# Fitting a minibinder to a LuxR-family regulator

The binder covers a helix and neighboring loops on its target, a bacterial two-component transcriptional regulator of the LuxR family. A proline, two methionines and a leucine give this surface a nonpolar center, bordered by an aspartate, glutamines and serines.

Target sequence: MSLDTRYPLNLPANAPPLRVLIVEDDPMMQLGLEQSLMAHPQLEIVGQAEDGYLGVQAALQLKPDLVVMDIGLPRLDGIAATQQIKAALPATHVVMLTSHQTETEIIAALSSGADAYCIKGASVERLLSAIAAAVDGAAYLDPQIARRVIDNLKPPAPTSNNANLSARELEVLKLMVDGLSNPEIAEKLYLSPNTIKTHVRGIMNKLAVDDRVQAAVVALRSGLV

Starting binder, 63 residues: DMDIIEIKGKKFPLDDVIERLKGYPRDFALIQFNVLKNVLEEKYGKDSEEYKYKIKRLEELFQ

Predicted structure:
Amino acid sequence: MSLDTRYPLNLPANAPPLRVLIVEDDPMMQLGLEQSLMAHPQLEIVGQAEDGYLGVQAALQLKPDLVVMDIGLPRLDGIAATQQIKAALPATHVVMLTSHQTETEIIAALSSGADAYCIKGASVERLLSAIAAAVDGAAYLDPQIARRVIDNLKPPAPTSNNANLSARELEVLKLMVDGLSNPEIAEKLYLSPNTIKTHVRGIMNKLAVDDRVQAAVVALRSGLV
Amino acid sequence: DMDIIEIKGKKFPLDDVIERLKGYPRDFALIQFNVLKNVLEEKYGKDSEEYKYKIKRLEELFQ
């Protein structure tokens, strides 16, 4: 199954396109991102910004549905910009573009609070999968990022990695790590989306994490999935 | 300048652009190549020596 069919943008017929802001200082990358996303009628590029400060200001003004945010921006970096946007506009989704530089840089990027993390210059299919996951509330880590997380973190303490998770919560967690959104998990398990929301909240509380990407990171580190 | 490509008002050595594109996945590199081809065509015209030279250099991505 291609990544495009795994993570379609799930919009009603006649819904307006998702409004996208691109924050990237490199004009070659800006053009590539613009062209890649323009091919999809479900997406509309509503603005571009060339540094993190201007990116935050544009997000506040435009209130986009989605921001594609480069990490390495002048003036205000993409991590700080993402933190400001998520604080001010909780409904705006952020896909972070990270480089392959070092494990330390990747770990720092994961602190941004973005909804999805993708390698800068990744294939179009991977970028669209990250966007789809972010909009659907699923956690998305590019496989190269996920490998670096596993390789770079300390081994977890030997353990009760099951941390009081119920059998149903473990099923939900496994599907979260596989990148499924709450509606997709609900469909697969024959439960309501509200029931899945409750399970996800319980999982995050029990794992002591603040967001869905961090839950996936803990699950991978600890062998729960 | 034949060894420079201008992208959105910024100038890059052509060799640097080629090396960057070699580092991308093929589908993204092809999208970038087509974008650059259109930029160069609009700037110089298909029949210009500047267009022909720079396109030939960028086509090295696929050798």

All structures here are computed rather than measured, so read every effect on binding as a prediction. Each design is compared with the reference, the best design up to that point.

## Around target Asp26 and Pro27, and beyond the contact surface

Problem: What does Arg20Lys do in the binder's first helix?

Solution: It comes out behind in the prediction. Binder Arg20 forms a salt bridge with target Asp26 and lies against target Met28. Lysine keeps the charge but lacks the broad, flat guanidinium group, which may serve both roles. The lysine design cannot be placed reliably, so this explanation is tentative. Arg20 stays.

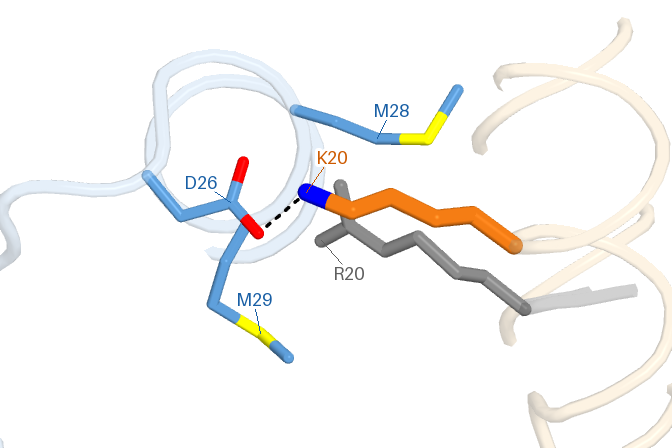
Arg20Lys beside target Asp26, Met28 and Met29, with the old side chain gray, the new one orange and the target's residues blue. Here and below, any dashes link polar atoms that lie close in one sampled model; only those that persist from model to model count as bonds in the text.

Problem: How does Ile7Val, in the binder's first strand, fare?

Solution: It brings a large predicted gain and becomes the reference. Isoleucine touches target Pro27 and Met28, whereas valine touches only Pro27. Target Met28 also gains contact with binder Phe12 and largely loses it with binder Leu21. The smaller side chain may let its neighbors settle better around the methionine.

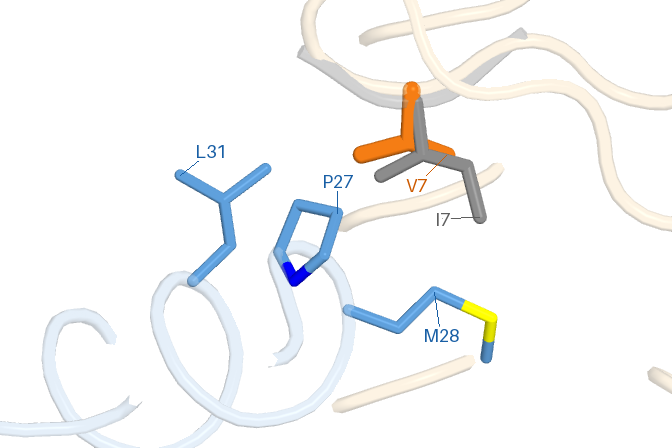
Ile7Val with target Pro27, Met28 and Leu31.

Problem: What follows from Leu61Val in the binder's third helix?

Solution: The calculation favors it, and Val61 joins Val7 in the reference. Neither leucine nor valine has lasting contact with the target, so the contacts do not explain this result.

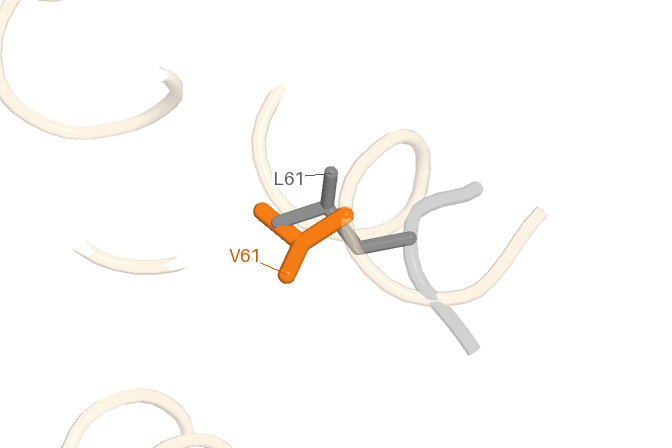
Leu61Val, with no target residue near enough to show.

Problem: Phe12Tyr adds a hydroxyl in the binder's second strand. What is the effect?

Solution: The mutation is predicted to stabilize the complex and is carried forward. Phenylalanine rests against target Pro27 and Met28. Tyrosine rests against Asp26 and Met28, hydrogen bonding to Asp26 and the Met28 backbone, while binder Lys10 gains a salt bridge to Asp26. A ring with a polar tip seems to suit this boundary between charged and nonpolar surface.

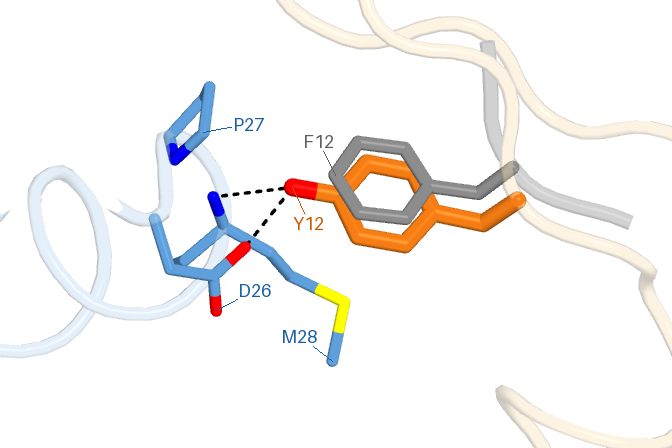
Phe12Tyr with target Asp26, Pro27 and Met28.

## The target's Gly121–Val124 stretch and Met28

Problem: How does Pro25Gln, in the loop before the binder's second helix, compare?

Solution: The prediction is about level, and Pro25 stays. Both residues contact target Ala122 and Ser123. Unlike proline, glutamine has a backbone NH, and its backbone hydrogen bonds to that of target Gly121. Binder Phe28 gains target Leu33 as a partner, while binder Ile31 loses target Gly32. These shifts yield no clear net benefit.

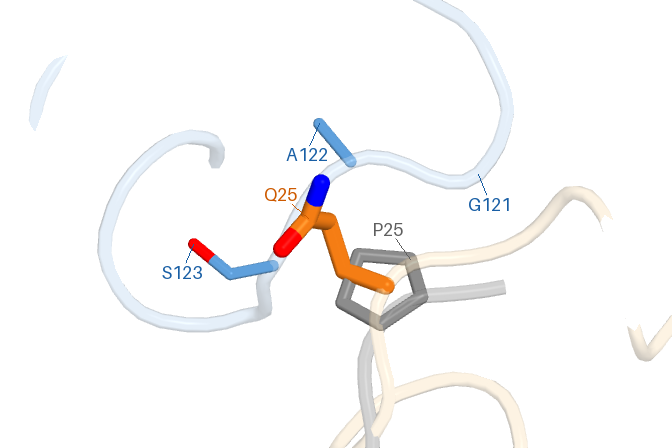
Pro25Gln with target Gly121, Ala122 and Ser123.

Problem: What happens with Leu36Val in the binder's second helix?

Solution: The calculation has no real preference, so Leu36 remains. Either side chain reaches target Met28, suggesting some freedom in the size of this nonpolar residue.

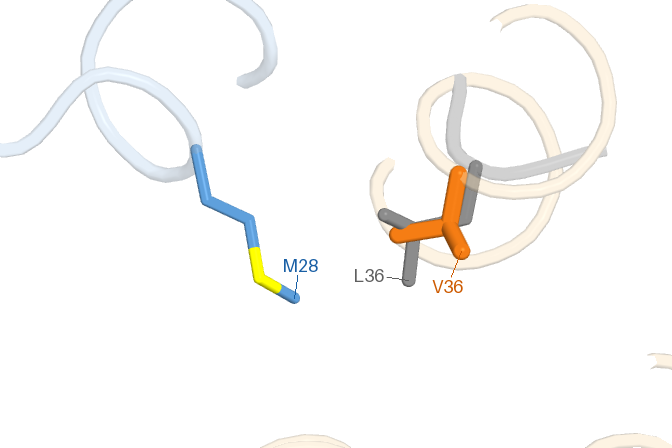
Leu36Val beside target Met28.

Problem: What does Asp27Pro do near the start of the same helix?

Solution: It is strongly disfavored by the calculation and is dropped. Binder Asp27 fits against target Ser123 and Val124 and hydrogen bonds to the Val124 backbone. Proline's side chain cannot accept that bond, a plausible cause, although the model offers no dependable arrangement to inspect.

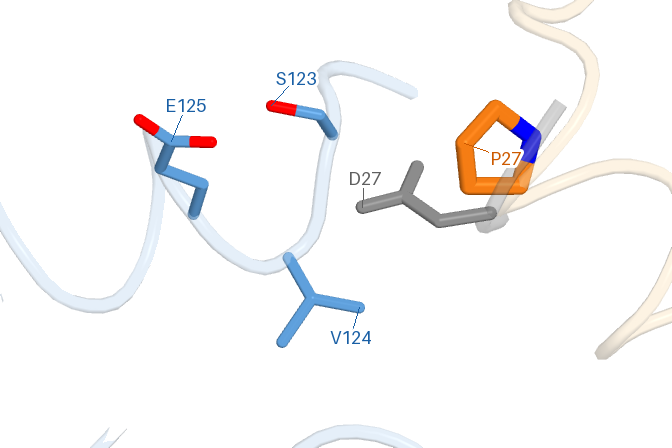
Asp27Pro with target Ser123, Val124 and Glu125.

## Along the target helix

Problem: Gln32Asn shortens an amide side chain in the binder's second helix. How does it fare?

Solution: It comes out far behind in the prediction, so Gln32 stays. Both amides touch target Met28 and hydrogen bond to its backbone, and asparagine also meets target Leu31. Elsewhere, binder Val7 moves from target Pro27 to Met28, and binder Leu21 regains Met28. Binder Lys8 loses target Leu31 and bonds to target Gln48, while binder Lys10 loses its salt bridge. Keeping the backbone bond with a shorter side chain may pull the interface out of register.

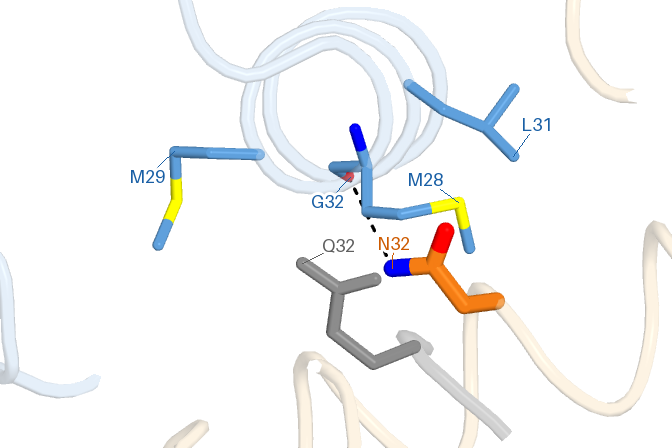
Gln32Asn with target Met28, Met29, Leu31 and Gly32.

Problem: What is the effect of Lys8Ala in the loop between the binder's strands?

Solution: Predicted binding is essentially unchanged, and the reference keeps Lys8. Lysine touches target Pro27 and Leu31 and hydrogen bonds to target Gln30, while alanine retains only Pro27. The salt bridge from binder Lys10 to target Asp26 also disappears. These interactions appear to add little overall, perhaps because water competes for the polar groups.

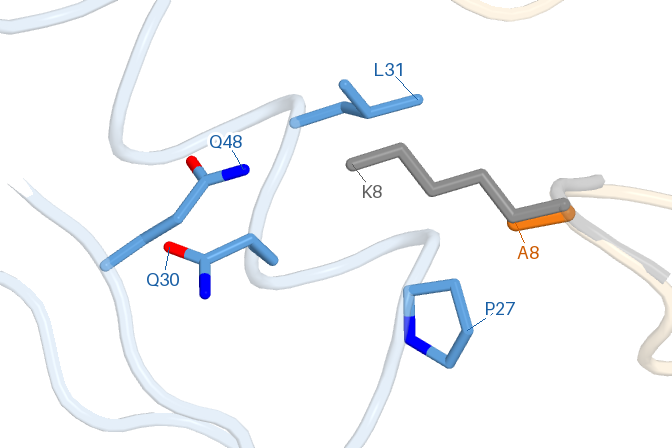
Lys8Ala with target Pro27, Gln30, Leu31 and Gln48.

Problem: How does Val35Ile, in the binder's second helix, compare?

Solution: It roughly ties in the prediction, leaving Val35 in place. Both residues lie against target Leu31 and Gln35, and binder Ile31 loses touch with target Gly32. The extra carbon seems to fit without finding a new partner.

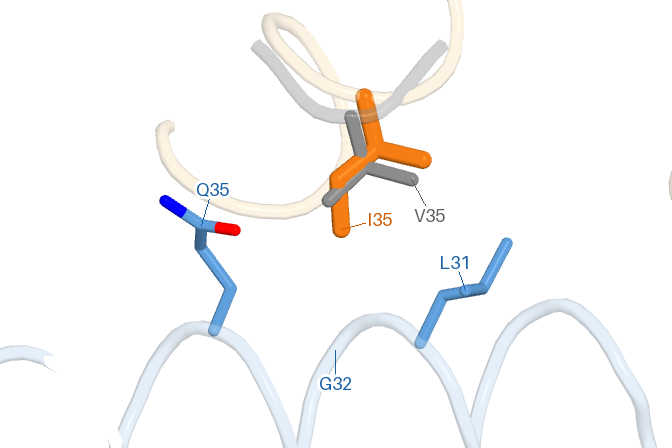
Val35Ile with target Leu31, Gly32 and Gln35.

Problem: Tyr24Phe removes a hydroxyl in the loop after the binder's first helix. What follows?

Solution: The result is a predicted loss, and Tyr24 is retained. Both rings contact target Met29 and Gly121. Binder Lys10 loses its salt bridge, but that also happens with Lys8Ala at no evident cost. The contacts therefore leave the preference for tyrosine unexplained.

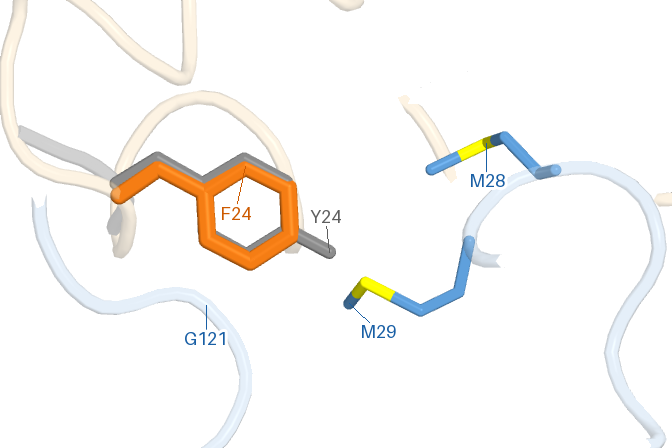
Tyr24Phe with target Met28, Met29 and Gly121.

Problem: What does Gln32Arg do in the binder's second helix?

Solution: It is predicted to destabilize the complex greatly and is set aside. Glutamine's neutral amide bonds to the backbone of target Met28, whereas the arginine design has no trustworthy placement. Arginine may be too long or its charge too costly to bury. Together with Gln32Asn, this suggests a site matched to glutamine's reach.

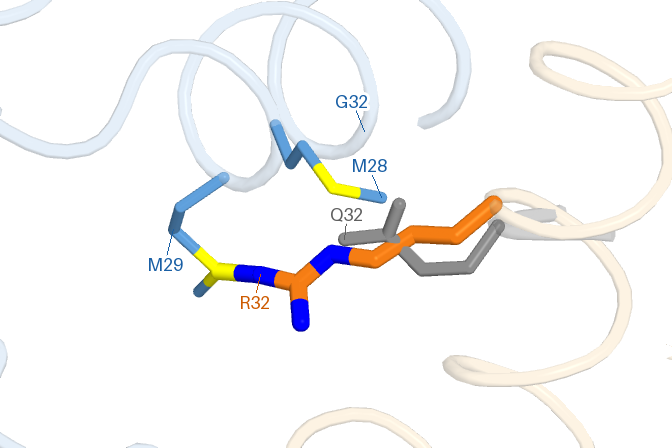
Gln32Arg with target Met28, Met29 and Gly32.

## From target Val124 across to Asp26

Problem: How does Asp27Thr, early in the binder's second helix, fare?

Solution: It produces a large predicted loss, so Asp27 stays. Threonine only grazes target Ser123, Val124 and Glu125, and aspartate's hydrogen bond to the Val124 backbone is gone. The proline and threonine results both suggest that this site prefers a carboxylate able to reach the backbone NH.

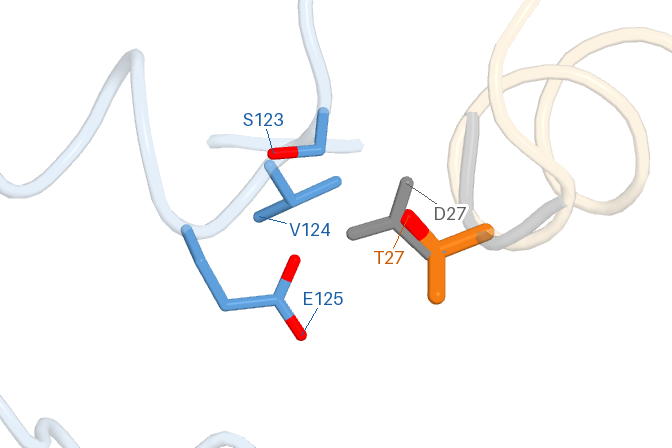
Asp27Thr with target Ser123, Val124 and Glu125.

Problem: What happens with Leu21Pro in the binder's first helix?

Solution: The calculation heavily disfavors it, and Leu21 remains. Leucine only brushes target Met28 in the reference, and the proline design's position on the target is uncertain. With so little contact to lose, a likelier cause is that proline distorts the helix carrying binder Arg20.

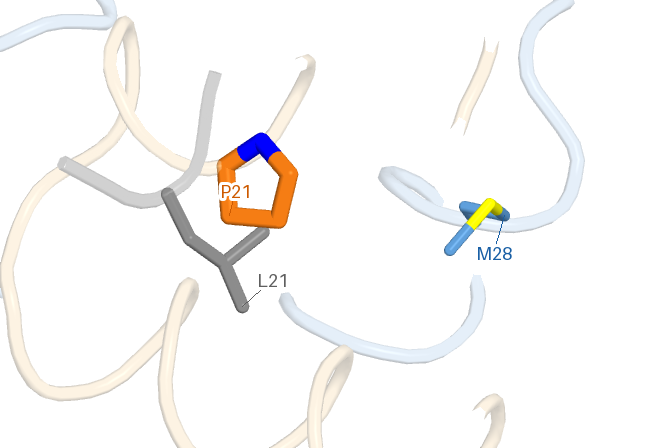
Leu21Pro near target Met28.

Problem: Tyr12Trp enlarges the ring in the binder's second strand. What is the effect?

Solution: This design falls far behind in the prediction, and Tyr12 is kept. Tryptophan touches target Pro27 and Met28, as phenylalanine does, without tyrosine's hydrogen bonds to Asp26 and the Met28 backbone. Binder Lys10 loses its salt bridge, and binder Val17 loses target Met28. Across the three rings, a well-placed hydroxyl seems to matter more than area.

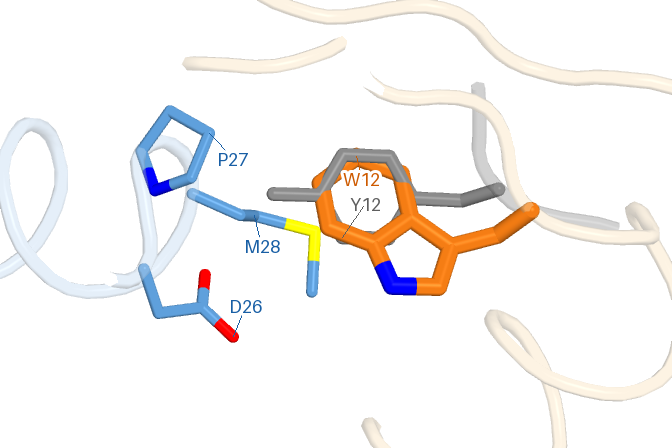
Tyr12Trp with target Asp26, Pro27 and Met28.

## The whole interface

The best design overall is Ile7Val + Phe12Tyr + Leu61Val, far ahead of the start in the prediction and with a confidently modeled interface.

Its sequence: DMDIIEVKGKKYPLDDVIERLKGYPRDFALIQFNVLKNVLEEKYGKDSEEYKYKIKRLEEVFQ

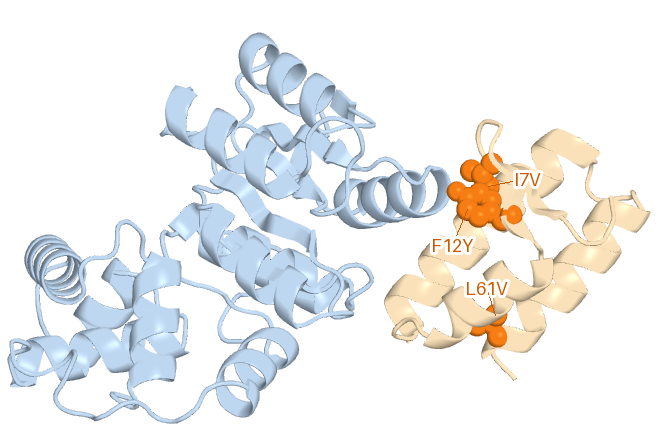
The final complex, with the target pale blue, the binder pale orange and the side chains changed by Ile7Val + Phe12Tyr + Leu61Val as orange spheres.

The predictions favor a binder that surrounds target Met28 with nonpolar surface and places polar groups precisely nearby. On the binder, that means arginine at 20 for target Asp26, tyrosine at 12 for Asp26 and the Met28 backbone, glutamine at 32 for that same backbone, and aspartate at 27 for the Val124 backbone. They also favor a compact valine at 7, tyrosine at 24 and, away from the target, valine at 61. Binder Val17, Phe28 and Ile31 supply further nonpolar contact, though no mutation tests them.

Binder positions 8, 25, 35 and 36 tolerate the substitutions tried. The calculation argues against proline at 21 or 27, threonine at 27, lysine at 20, a shorter or a longer, charged side chain at 32, and rings without the hydroxyl at 12 or 24.